The surface covered in this run, on the bacterial small ribosomal subunit protein uS8, comprised a charged stretch of helix, hydrophobic side chains on strands, and several neighbouring loops. The binder was an 85-residue miniprotein with two helices joined by a loop. All structures and effects on binding described here were predicted by computation, not measured.

Target sequence: MTHPISDMVVRIKNAYKVGKERVSMPYSKLKENICEILKEEGFINDFTIENVDLISIKSINIKLAYFEKVKPVIVDIKTTSTPGIKFYKKVKDMRRYKNGLGVEIFSTSSGILTDVSCRKEGVGGLSLLTVF

Starting binder: DDLSEAELQRLYREIEAIMEIYFPPYREAERRLREHRRRYGYQESPEVEALTELKLRLFVKLVELQQQLDDAEERIRRIRRRARQ

Backbone model:
């Protein structure tokens, strides 16, 4: 079984590699929350949730962001925690990812948050991915 | 591959100094875009277009510098590991 966040990351990477304007993947609330962060931070232009058929099977469609129409805004995106290796961080151990040029995304008791939001709210969490 | 640890540390500091020139206008552009979005939503305007272009140009330059910092740091770590053996 493919790790859902790893699948998301691979689909985004592959779409950028061939210069696609959009990429689709199966819906989950986790992926939706990650997309909200990516849009707010400017790494993607937008995303939509689309019904695939009449039985409410859903997909996420992401509009990818490019600089000067050809250069991907995302330089790199990587999963951090996997089913076999989990990386929990307390607030005191969180540093700004790439000097603030990127973000690290966490699963916390307060939801899916960036490193900055975790520090602001005073909560630690499980590191899910980094992007910059 | 012949730089010493001291030379790599000097290079690292030089790159950091250059980044300090580019970070303030980058963060200001980012701040102004976030404030515009907070007040007016995702409304297009000449100001938003200019700030977006400026932010992205600075971002690209800062990313290039950050990658040089990451490389220098990794090379320093490799030298230190060899010295401990």
């Amino acid at each position: 079984m493919t790790h859902p966040i790893s699948d998301m990351v691979v689909r985004i990477k592959n779409a950028y590699k061939v210069g696609k304007e959009r990429v689709s993947m199966p819906y989950s609330k986790l992926k939706e929350n990650i997309c909200e962060i990516l849009k707010e931070e400017g790494f993607i232009n937008d995303f939509t949730i689309e019904n695939v058929d009449l039985i409410s099977i859903k997909s996420i469609n992401i509009k990818l962001a490019y600089f000067e129409k050809v250069k991907p805004v995302i330089v790199d995106i990587k999963t951090t925690s996997t089913p076999g290796i989990k990386f929990y961080k307390k607030v005191k151990d969180m540093r700004r990812y790439k000097n603030g040029l990127g973000v690290e995304i966490f699963s916390t008791s307060s939801g899916i948050l960036t490193d900055v939001s975790c520090r602001k709210e005073g909560v630690g969490g499980l590191s899910l991915l980094t992007v910059f | 591959d012949d730089l010493s640890e001291a030379e790599l540390q000097r290079l690292y500091r030089e790159i950091e100094a250059i980044m300090e020139i580019y970070f303030p206008p980058y963060r200001e552009a980012e701040r102004r875009l976030r404030e515009h979005r907070r007040r007016y939503g995702y409304q297009e305007s000449p100001e938003v277009e200019a700030l977006t272009e400026l932010k992205l140009r600075l971002f690209v330059k800062l990313v290039e510098l950050q990658q040089q910092l990451d490389d220098a740091e990794e090379r320093i770590r490799r030298i230190r590991r060899r010295a401990r053996q």

Each variant was made from the baseline, the best design up to that point, and compared with it.

## L56I

L56, on the binder's second helix, lay against target F67. With isoleucine there, the modelled interface deteriorated and no reliable binding pose emerged. Isoleucine branches next to the backbone, which may have suited the helix or the fit against F67 less well.

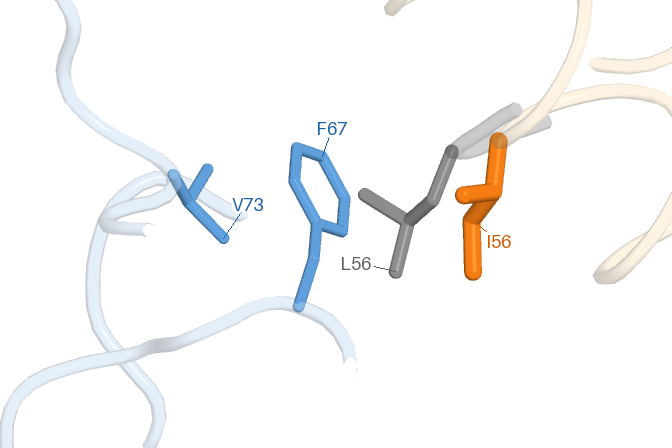
L56I beside target F67 and V73, with the old side chain gray, the new one orange and target residues blue. Dashes in these pictures mark polar contacts in a single prediction; the text counts only contacts that most of the models share.

## Q66E

Q66, on the second helix, touched target K98 and L101 and hydrogen-bonded to N99. Glutamate brought a large predicted loss, leaving the binder's placement uncertain. Although similar in shape, it cannot donate a hydrogen bond as glutamine does, and its charge may have been costly beside L101.

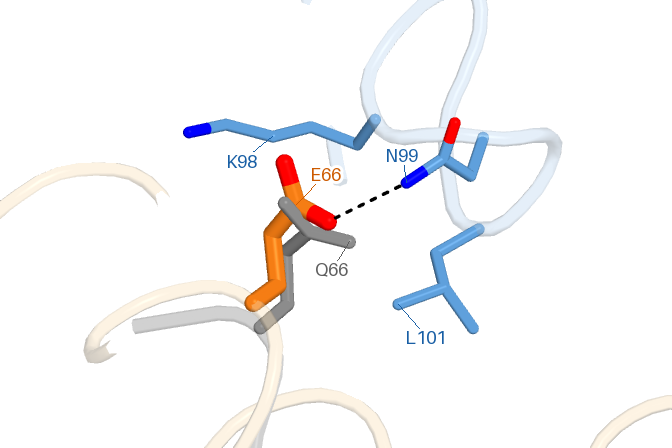
Q66E with target K98, N99 and L101.

## A83R

A83, near the end of the second helix, had no steady contact with the target. Arginine left the modelled interface essentially unchanged. It made no lasting contact either, which probably explains the neutral result.

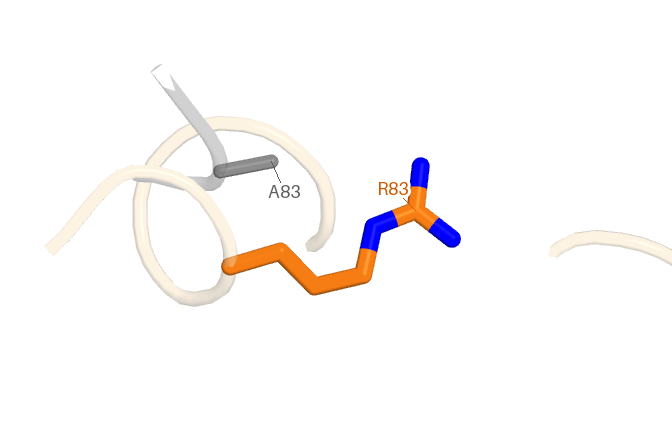
A83R, with no target residue near enough to draw.

## L62W

L62, on the second helix, rested on target L101. The modelled interface deteriorated sharply with tryptophan, and no dependable pose was found. The double ring was probably too bulky for a space that leucine had filled.

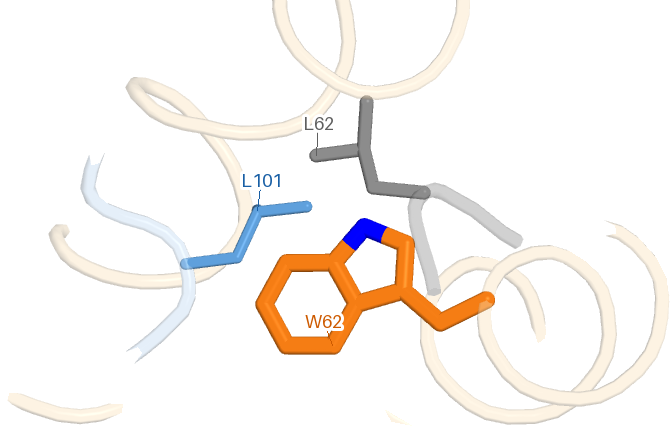
L62W next to target L101.

## Q66L/D70P

Both substitutions fell on the second helix, where Q66 met target K98, N99 and L101, and D70 formed a salt bridge with K98. The predicted loss was large, and the binder had no convincing placement. Leucine cannot make the side-chain hydrogen bond to N99, while proline removes the charge and tends to break helices. Either could have been responsible.

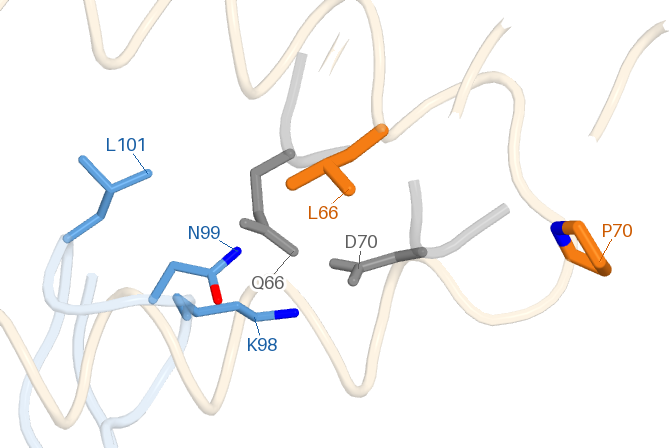
Q66L/D70P laid onto the earlier design's pose, with target K98, N99 and L101.

## F59Y

F59, on the second helix, contacted target L101. Tyrosine produced no appreciable predicted gain or loss. Its ring still met L101, suggesting that the extra hydroxyl was accommodated without adding anything useful.

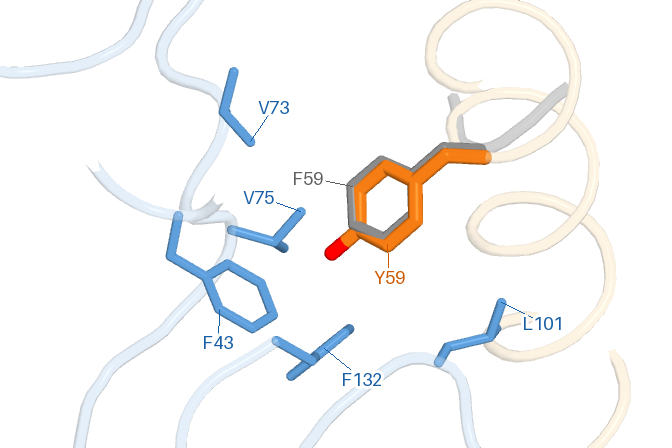
F59Y among target F43, V73, V75, L101 and F132.

## Y42W

Y42, in the binder's connecting loop, leaned on target K39. With tryptophan the modelled interface improved, and this variant became the baseline. The contact was still with K39, but the broader ring may have covered more of the lysine's hydrocarbon stem.

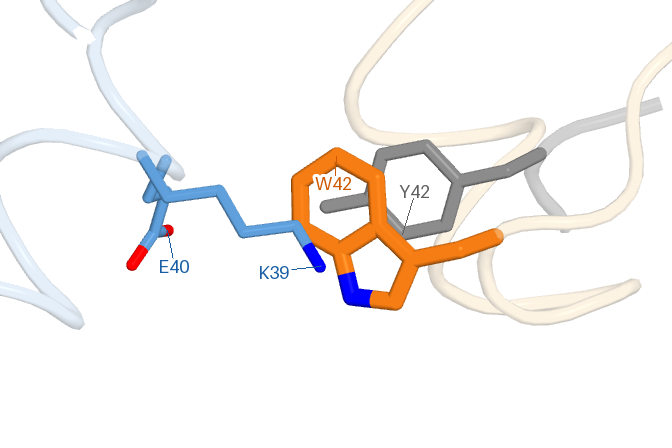
Y42W beside target K39 and E40.

## W42R/V60T

The loop residue W42 lay on target K39, and V60 on the second helix touched target F67. Replacing both caused a large predicted loss, with no trustworthy pose. Arginine would put a positive charge next to a lysine, and threonine a hydroxyl against a hydrophobic ring. Both were plausible causes, and the variant did not separate them.

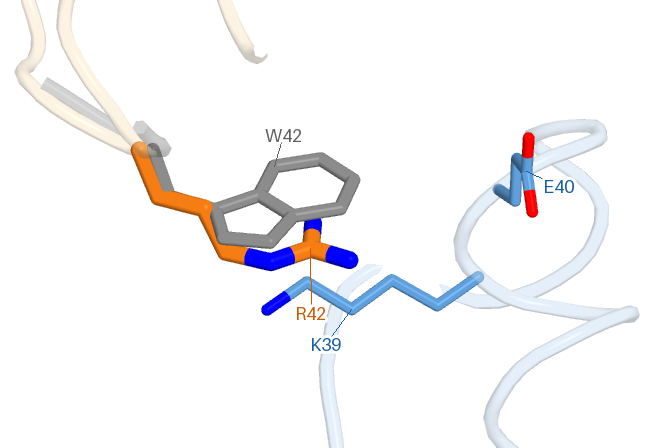
W42R laid onto the earlier design's pose, with target K39 and E40.

## F59W

Binder F59, still in contact with target L101, was changed to tryptophan. The modelled interface deteriorated. The new ring met target F67 and F132 instead of L101. Since tyrosine had been tolerated, the wider ring probably could not occupy the same space.

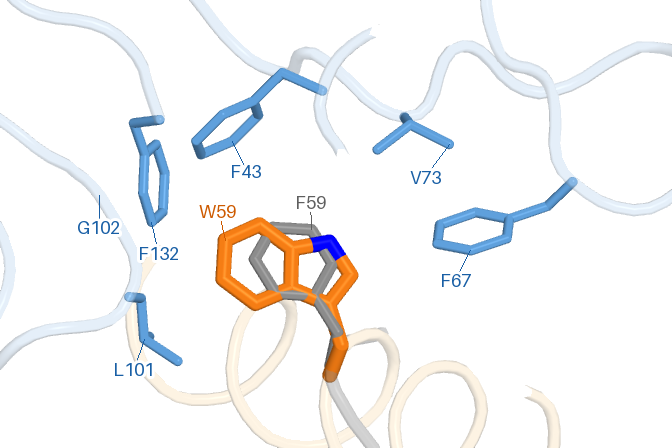
F59W among target F43, F67, V73, L101, G102 and F132.

## F23A

F23, on the first helix, sat against target N99 and L101. Alanine led to a large predicted loss, and the binder could no longer be placed with confidence. Removing the ring likely left a gap over this target loop.

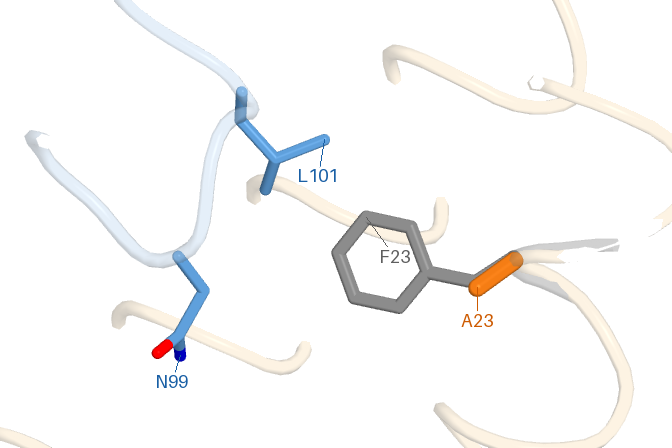
F23A laid onto the earlier design's pose, with target N99 and L101.

## V63A

V63, on the second helix, touched the target's strand residues V75 and F132. The modelled interface improved greatly with alanine, which was carried forward. A63 touched only F132, but contacts appeared elsewhere: binder R34 formed a salt bridge with target E40, binder W42 also reached E40, and binder F59 met target F43. The smaller side chain may have let the whole binder settle closer.

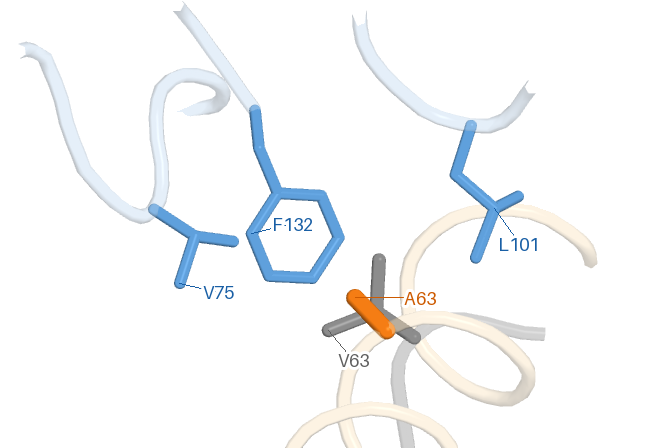
V63A with target V75, L101 and F132.

## R37N/W42Q

R37, on the first helix, lay along target E40 and formed a salt bridge with it, while W42 in the loop covered target K39 and E40. This pair of substitutions gave a large predicted loss. Neither new residue held a steady contact, and binder K55 lost its hydrogen bond to the backbone of target E41. The smaller, neutral amides apparently released the target helix, though their separate shares were unknown.

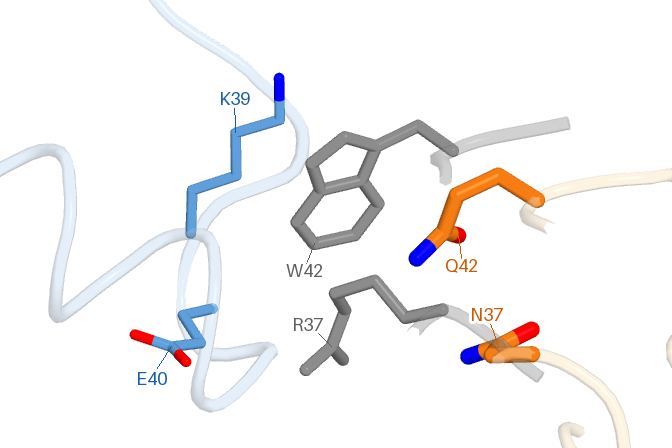
R37N/W42Q with target K39 and E40.

## L56R

In the current baseline, L56 on the second helix touched target F67 and V73. With arginine the modelled interface stayed about level, so leucine was retained. R56 kept both contacts and added a hydrogen bond to target N45. Its flexible stem, unbranched near the backbone, may have stood in for leucine in a way that isoleucine had not.

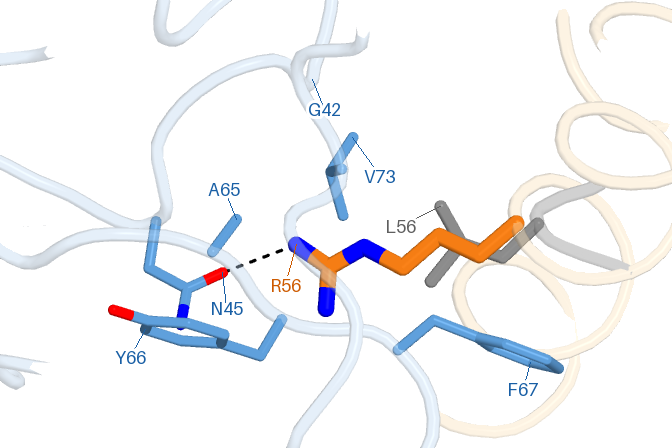
L56R with target G42, N45, A65, Y66, F67 and V73.

## R34V/F59M

R34, on the first helix, formed salt bridges with target E40 and E41, and F59 on the second now contacted target F43, V75, L101 and F132. The modelled interface deteriorated severely when both were replaced, and no reliable pose remained. The variant gave up a charged partner for the glutamates and an aromatic ring in a hydrophobic cluster, so the loss could not be assigned to either alone.

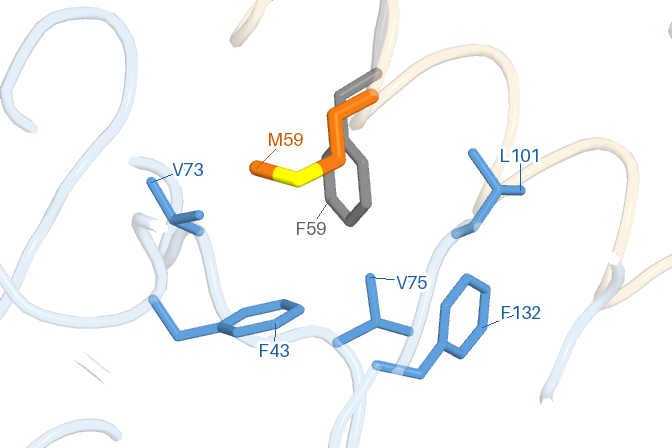
F59M laid onto the earlier design's pose, with target F43, V73, V75, L101 and F132.

## E30R/V60F

E30, on the first helix, sat near the similarly charged target E41, and V60 on the second touched target F67 and K71. The result was a predicted gain, and both substitutions entered the baseline. R30 formed a salt bridge with E41, and F60 reached target V73 while keeping the valine's contacts. Binder R34 lost both its salt bridges, and binder F59 its contact with target F43. Relieved repulsion, fuller hydrophobic packing or both may have outweighed those losses.

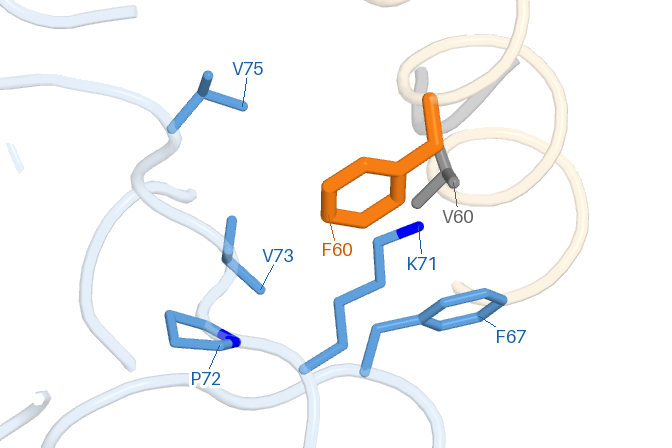
V60F among target F67, K71, P72, V73 and V75.

## E16M

E16, on the first helix, made no persistent target contact. Methionine brought no clear predicted change and was not kept. It too stayed clear of the target. Binder R37 lost a hydrogen bond to the backbone of target E40, for no evident reason.

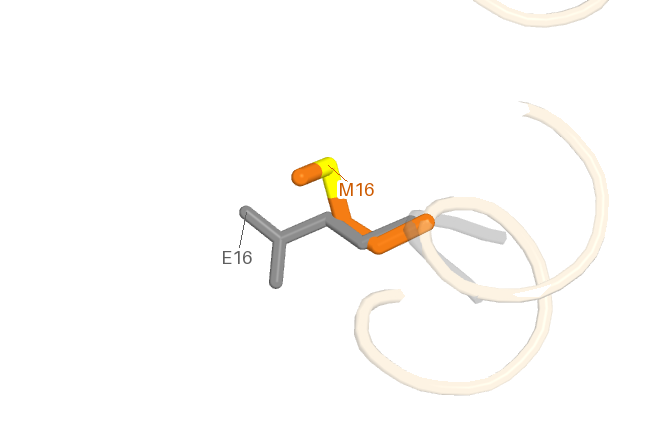
E16M, with no target residue close enough to show.

## Q67M

Q67, on the binder's second helix, only grazed target V75 and F132. The modelled interface was much the same with methionine, and the baseline stood. M67 brushed the same residues, probably too lightly for its hydrophobicity to matter.

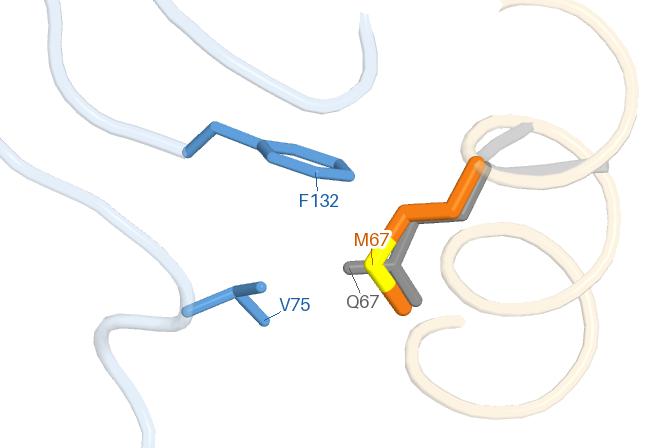
Q67M near target V75 and F132.

## The resulting design

The best design carried E30R/Y42W/V60F/V63A. It showed a large predicted gain over the starting binder and a confidently modelled interface.

Final binder: DDLSEAELQRLYREIEAIMEIYFPPYREARRRLREHRRRYGWQESPEVEALTELKLRLFFKLAELQQQLDDAEERIRRIRRRARQ

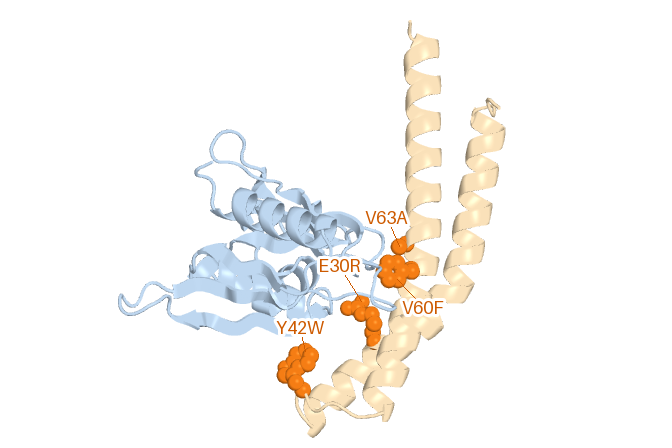
The final complex, with the target pale blue, the binder pale orange and side chains that differ from the start as orange spheres.

## What the target wanted

The predictions favored close hydrophobic packing around target L101, V75 and F132. Binder F23, Y26, F59 and L62 surrounded L101, with a ring preferred to alanine at 23, phenylalanine or tyrosine at 59, and leucine at 62. Position 63, facing F132, did much better with alanine than valine. Nearby, glutamine at 66 hydrogen-bonded to target N99, and binder D70 paired with target K98.

Target F67 and V73 were met by binder L56, for which arginine was an acceptable substitute, and by F60. At the target's charged helix, the predictions favored tryptophan at binder position 42 over K39, with arginines at 37 and 30 facing E40 and E41. The evidence for positions 30, 37, 60 and 70 came only from paired substitutions.

The predictions argued against tryptophan at 59 or 62, isoleucine at 56, glutamate at 66, and giving up R37 and W42 together. The substitutions tried at binder positions 16, 67 and 83, which had little or no target contact, offered no predicted benefit.